The target is a DUF6527 family protein from Gammaproteobacteria.

Target sequence: MSAFVAISPVLASASEGSVAFFCKGCDAPHIIHVGQGSGERWSFNGNYERPTFSPSVLVTWSPGRVCHSFIADGRIQYLDDSFHEIAGQTVDLARWAENWEAW

Starting nanobody (both chains are numbered sequentially): EVQLVESGGGLVQPGGSLRLSCAASGGTFDGSRMGWFRQAPGKEREFVAAIMWENGFAAYADSVKGRFTISADNSKNTAYLQMNSLKPEDTAVYYCAKKDIFRRRDWGQGTLVTVSS

All structures and binding effects described here are computed predictions, not laboratory measurements.

Round 1 combined M34I in CDR1 with E54D and N55F in CDR2, and the predicted effect was strongly negative. The binder's Met34, Glu54 and Asn55 had only grazed the target's Trp103, Trp61 and Ile31, respectively. The variant could not be placed reliably on the target, and no single edit could be blamed.

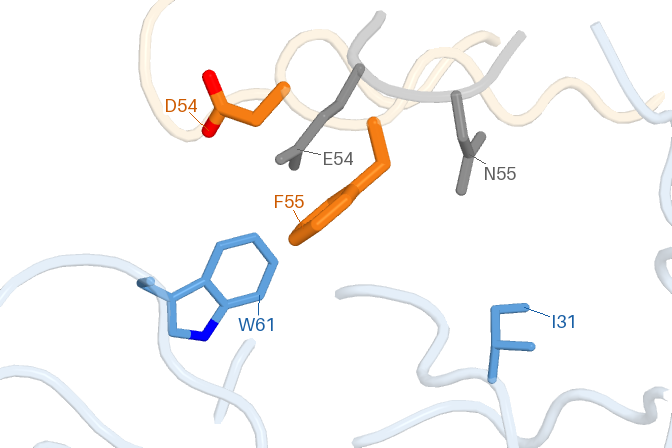
N55F and E54D near the target's Ile31 and Trp61, with old side chains in gray, new ones in orange and target residues in blue. Only one of the repeated predictions is pictured each time, with dashes for its possible hydrogen bonds; only those that persist from model to model count as bonds in the text.

Round 2 tried G31A in CDR1, which was predicted to destabilize the complex. Gly31 had brushed the target's Trp61, whereas alanine made no lasting contact. The added methyl group may have restricted the loop without offering anything in return.

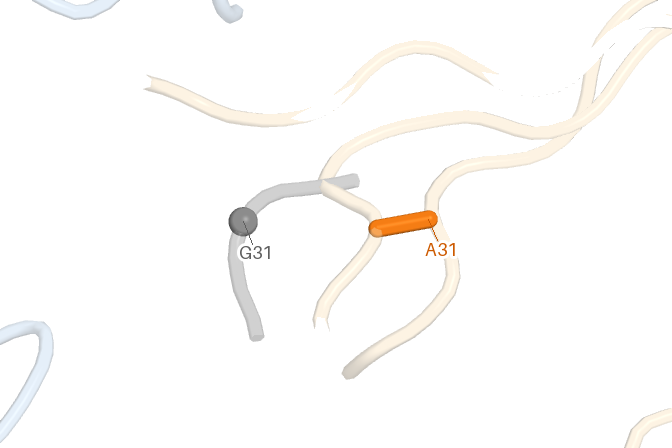
G31A, with the old binder laid onto the new pose and no target residue close enough to draw.

In round 3, F57N, A97F and F102Q together had a large negative predicted effect. Phe57 in CDR2 had rested against the target's Ser2, Ala3, Phe4, Ala14, Ser15 and Ile31. In CDR3, Ala97 had met the target's Trp103, and Phe102 its Arg65. The variant's binding mode was uncertain; removing aromatic rings and crowding Trp103 could both have contributed.

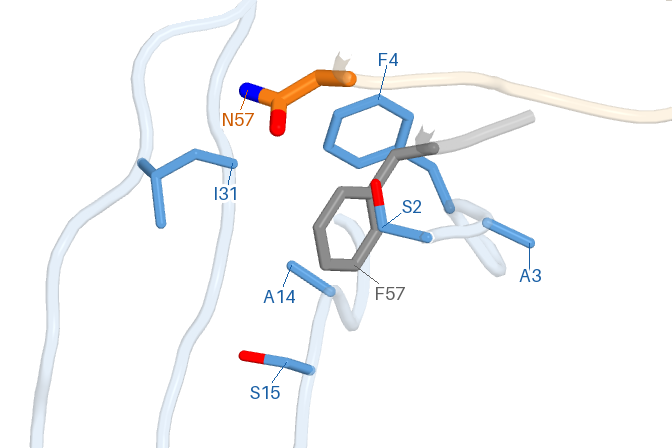
F57N beside the target's Ser2, Ala3, Phe4, Ala14, Ser15 and Ile31.

R103L, the CDR3 edit of round 4, was predicted to destabilize the complex severely. The binder's Arg103 had hydrogen-bonded to the backbone of the target's Lys24 and lain against Asp27. Leucine has neither a charge nor a side-chain hydrogen-bond donor, which may explain why no dependable pose emerged.

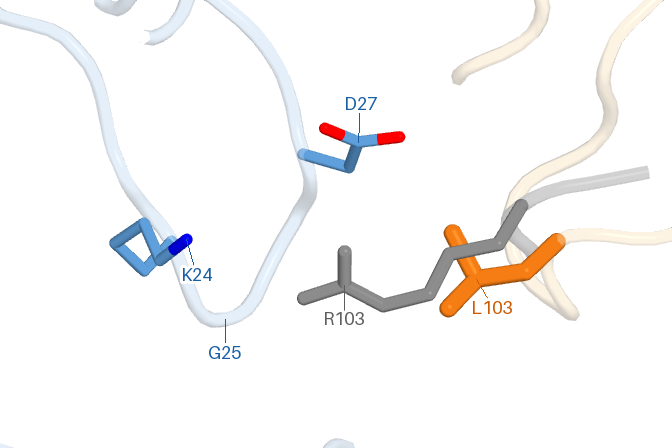
R103L near the target's Lys24, Gly25 and Asp27.

Round 5 made A58Q in CDR2, with a sharply negative predicted effect. Ala58 had formed backbone-to-backbone hydrogen bonds with the target's Ser2 and Phe4. Glutamine has the same backbone groups, so its longer side chain may have disturbed the pairing, though the pose was too uncertain to tell.

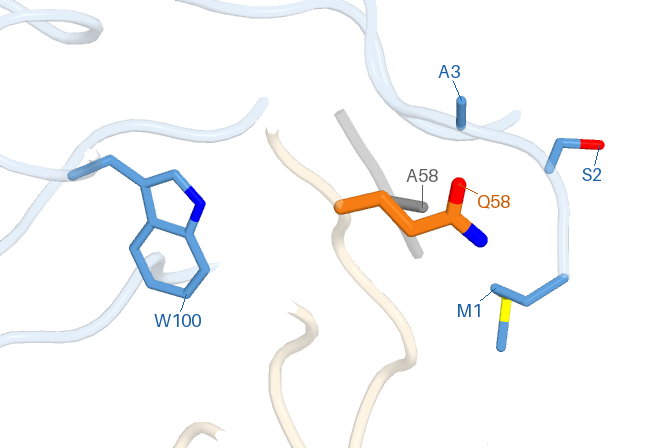
A58Q with the target's Met1, Ser2, Ala3 and Trp100.

Round 6 tested M34V in CDR1, and the predicted effect was positive. Valine, like methionine, made only glancing contact with the target's Trp103, so the contacts did not explain the gain. The shorter side chain may have suited the nanobody's own core. Val34 became part of the best design so far.

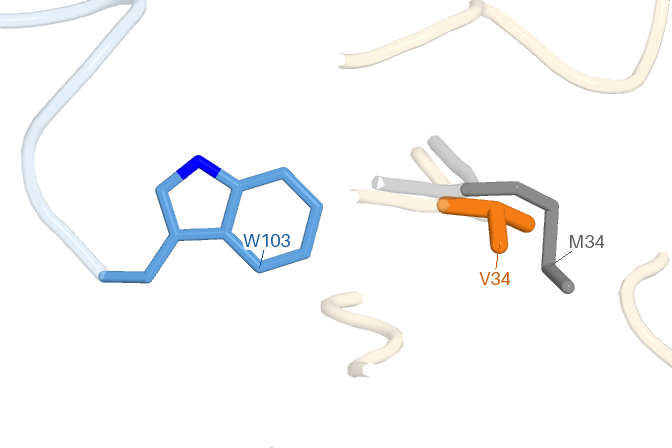
M34V near the target's Trp103.

For A50R in round 7, the predicted effect was strongly negative. Ala50, in CDR2, had nestled against the target's Trp100 and Trp103. A long, charged arginine probably could not fit beside those rings, and the complex had no reliable arrangement.

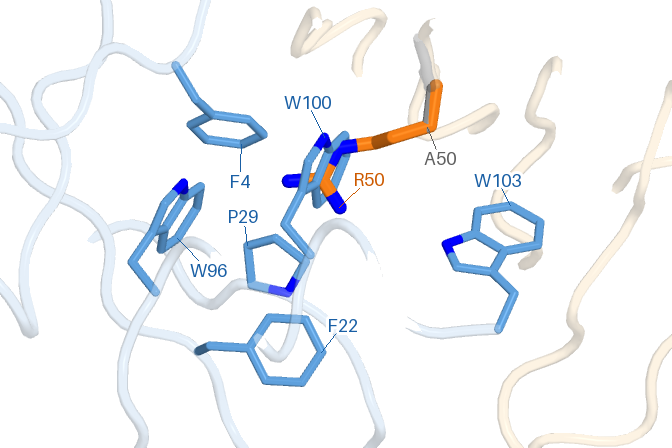
A50R laid onto the earlier design's pose, among target residues including Phe22, Trp100 and Trp103.

Round 8 introduced G35N in CDR1, which was predicted to destabilize the complex greatly. Gly35 had lightly touched the target's Trp103, and the variant could not be positioned with confidence. Glycine's value here may have been the room it left for the tryptophan.

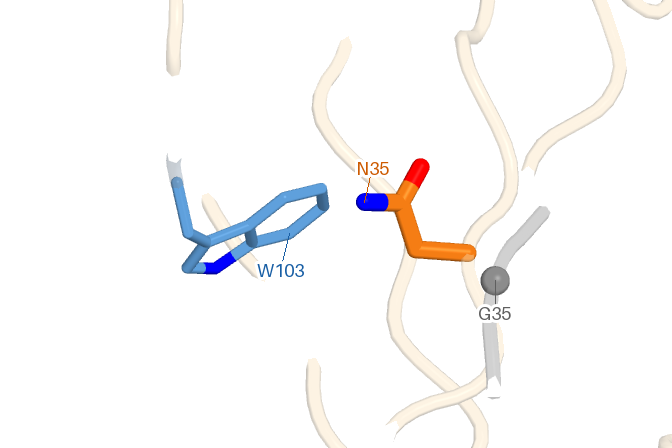
G35N next to the target's Trp103.

F57H followed in round 9, with a large negative predicted effect. Histidine kept a ring at this CDR2 position, but a smaller and more polar one. It was probably a poor substitute for phenylalanine against the target's Ala3, Phe4, Ala14 and Ile31, and the binding mode became unclear.

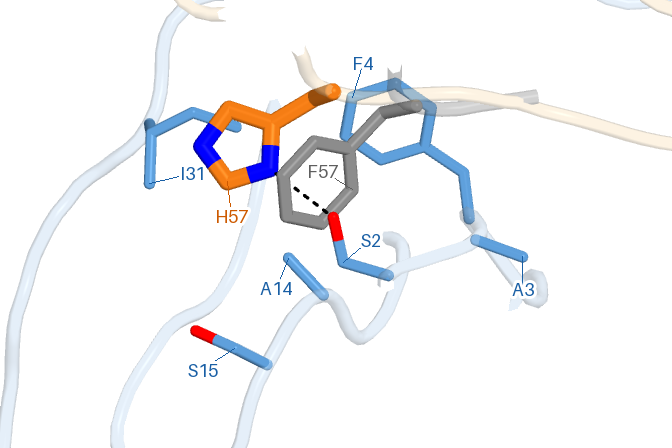
F57H facing the target's Ser2 to Phe4, Ala14, Ser15 and Ile31.

Round 10 brought together F57Y, R103K and R105T, which were predicted to destabilize the complex heavily. In the best design so far, Phe57 covered its usual patch, Arg103 now also formed a salt bridge with the target's Glu85, and Arg105 in CDR3 leaned on the target's Trp103. Without a trustworthy pose, the loss could not be traced to one edit.

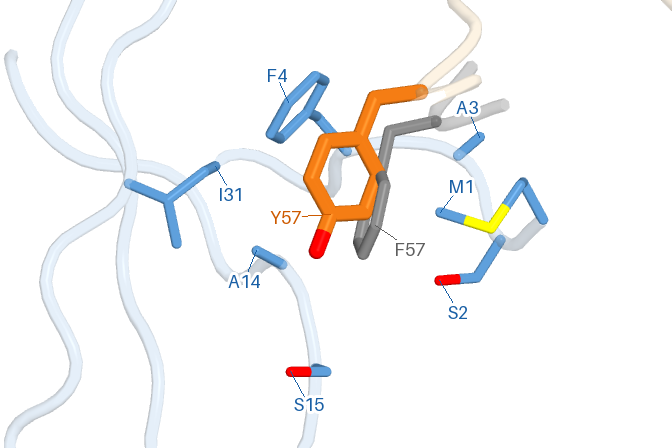
F57Y with the target's Met1 to Phe4, Ala14, Ser15 and Ile31.

In round 11, the predicted effect of I51V in CDR2 was neutral. Both side chains only skimmed the target's Trp100, so trimming one carbon apparently mattered little. Ile51 stayed.

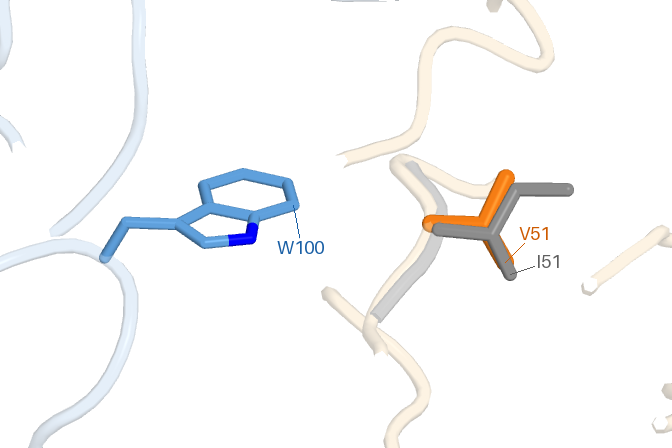
I51V near the target's Trp100.

Round 12 tried R103K alone, and it was predicted to stabilize the complex. Lysine preserved arginine's hydrogen bond to the target's Lys24 backbone, its contact with Asp27 and its salt bridge with Glu85, while adding a hydrogen bond to the Gly25 backbone. Its compact charged tip may have fitted these backbone oxygens better, offering what leucine could not. Lys103 was carried forward.

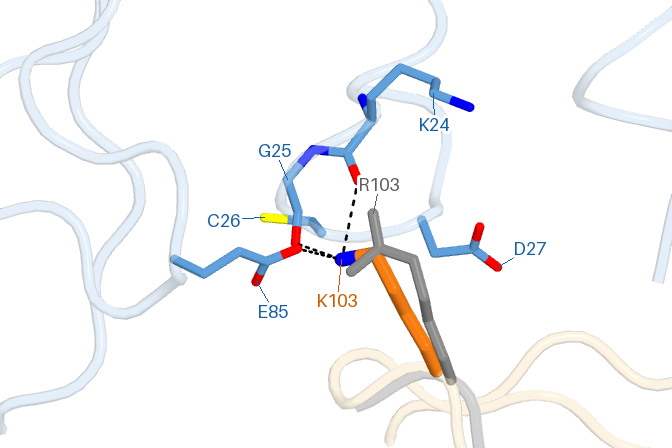
R103K with the target's Lys24, Gly25, Cys26, Asp27 and Glu85.

Round 13 made M52F in CDR2, and the predicted effect was strongly negative. Methionine had touched the target's Phe4, Ala28, Pro29 and Trp100. Phenylalanine kept Ala28 and Pro29 and reached Trp61, but lost Phe4 and Trp100. The binder's Phe57 also shifted, leaving the target's Ser2, Ala3 and Ser15 for Ala20, Pro29 and Trp100. That rearrangement may have been the real cost.

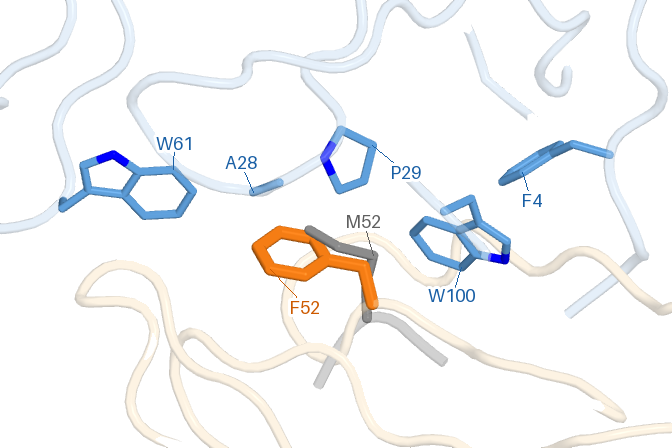
M52F among the target's Phe4, Ala28, Pro29, Trp61 and Trp100.

With I101F in CDR3, round 14 was predicted to bring a major destabilization. Isoleucine had contacted the target's Trp61 and Phe83, while phenylalanine retained only Trp61. The binder's Phe102 also lost contact with Phe83, and Lys103 lost its hydrogen bond to the target's Gly25. The larger ring seemed to unsettle this whole stretch of the loop.

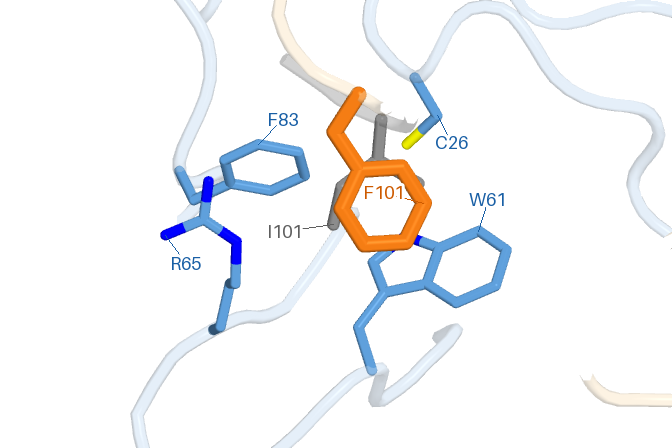
I101F near the target's Cys26, Trp61, Arg65 and Phe83.

Round 15 tested G31N in CDR1, with a positive predicted effect. Gly31 had no persistent target contact in the best design so far, but asparagine settled against the target's Trp61. Its longer side chain plausibly spanned a gap that alanine could not, and it tolerates some backbone shapes otherwise typical of glycine. The edit was kept.

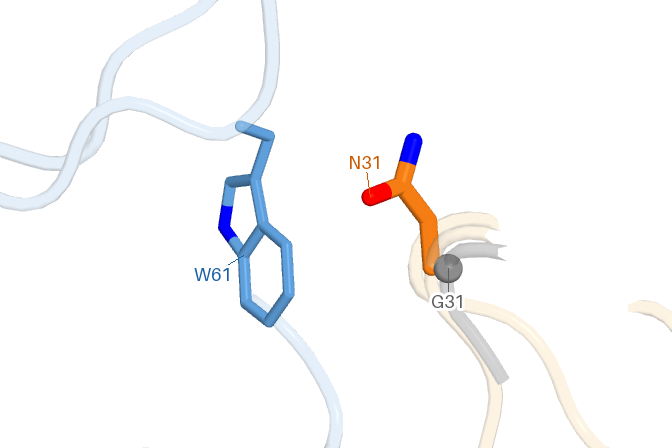
G31N beside the target's Trp61.

Round 16 combined M52F, E54D and F57Y in CDR2, which together were predicted to stabilize the complex. Phe52 again traded the target's Phe4 and Trp100 for Trp61, and Asp54 grazed Trp61 where glutamate had made no stable contact. This time position 57 stayed put: tyrosine held phenylalanine's contacts and added a hydrogen bond to the target's Ser15 backbone. The binder's Arg33 lost a hydrogen bond to the target's Asp27 backbone.

Tyrosine may have anchored the loop enough to accommodate Phe52, but Asp54 and Asn31 were also new since round 13, so the credit could not be assigned. All three edits were retained. With F57Y and R103K now both accepted in other settings, R105T became a suspect for round 10, although it was never tested alone.

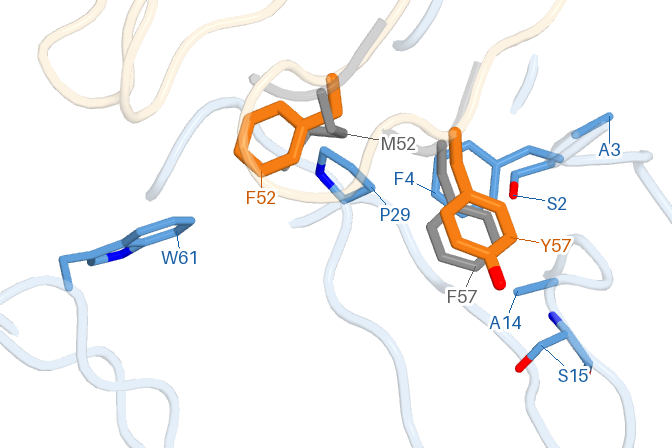
F57Y and M52F with target residues including Phe4, Ser15, Pro29 and Trp61.

In round 17, Y57A had a negative predicted effect. Alanine kept contact with the target's Phe4 and picked up Pro29 and Trp100, but gave up the rest of tyrosine's patch, including the Ser15 hydrogen bond. Ala58 lost its backbone pairing with the target, and Arg105 its hydrogen bond to the target's Trp103 backbone. New hydrogen bonds from Arg33 to the target's Asp27 and Ala102 backbones, and a contact between Asn55 and the target's Ile31, evidently did not compensate. The large ring appeared to hold CDR2 in position, and Tyr57 remained.

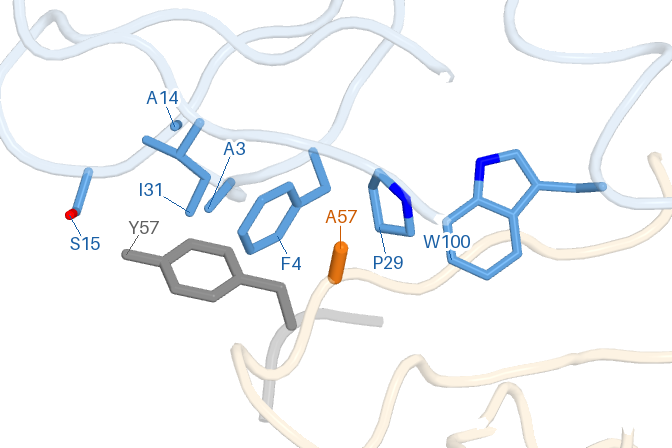
Y57A among target residues including Phe4, Ser15, Pro29, Ile31 and Trp100.

The best design overall came from round 16 and carried G31N, M34V, M52F, E54D, F57Y and R103K. Its interface was modelled with confidence, and its predicted binding was far better than that of the starting nanobody.

Final sequence: EVQLVESGGGLVQPGGSLRLSCAASGGTFDNSRVGWFRQAPGKEREFVAAIFWDNGYAAYADSVKGRFTISADNSKNTAYLQMNSLKPEDTAVYYCAKKDIFKRRDWGQGTLVTVSS

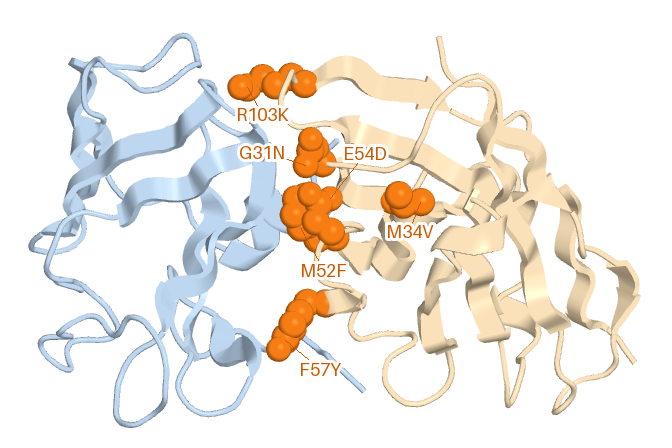
The final complex, with the target in pale blue, the binder in pale orange and side chains that differ from the start as orange spheres.

Against this target, the predictions favor a binder that leaves room for the target's Trp100 and Trp103. Small residues lined that site (Gly35, Ala50, Ala59 and Ala97), alongside the framework's Phe37 and Phe47 and the long side chains of Arg33, Lys99 and Arg105. Enlarging position 35 or 50 was heavily penalized.

Along the target's N-terminal residues, they favor a large aromatic at binder position 57, tyrosine in the final design, with alanine at 58 for backbone pairing. Around the target's Trp61 and Phe83, they favor Asn31 and Ile101, with Phe102 reaching Phe83 and Arg65. Phe52 belonged in the best design but fared badly as a lone edit. Valine was preferred to methionine at 34, despite little target contact.

Finally, the predictions favor positive charge around the target's Lys24 to Asp27 loop: Arg33 and Lys99 for salt bridges to Asp27, and Lys103 for hydrogen bonds to the backbone. The choices to avoid are leucine at 103, histidine or alanine at 57, glutamine at 58, phenylalanine at 101, alanine at 31, and added bulk beside Trp100 and Trp103.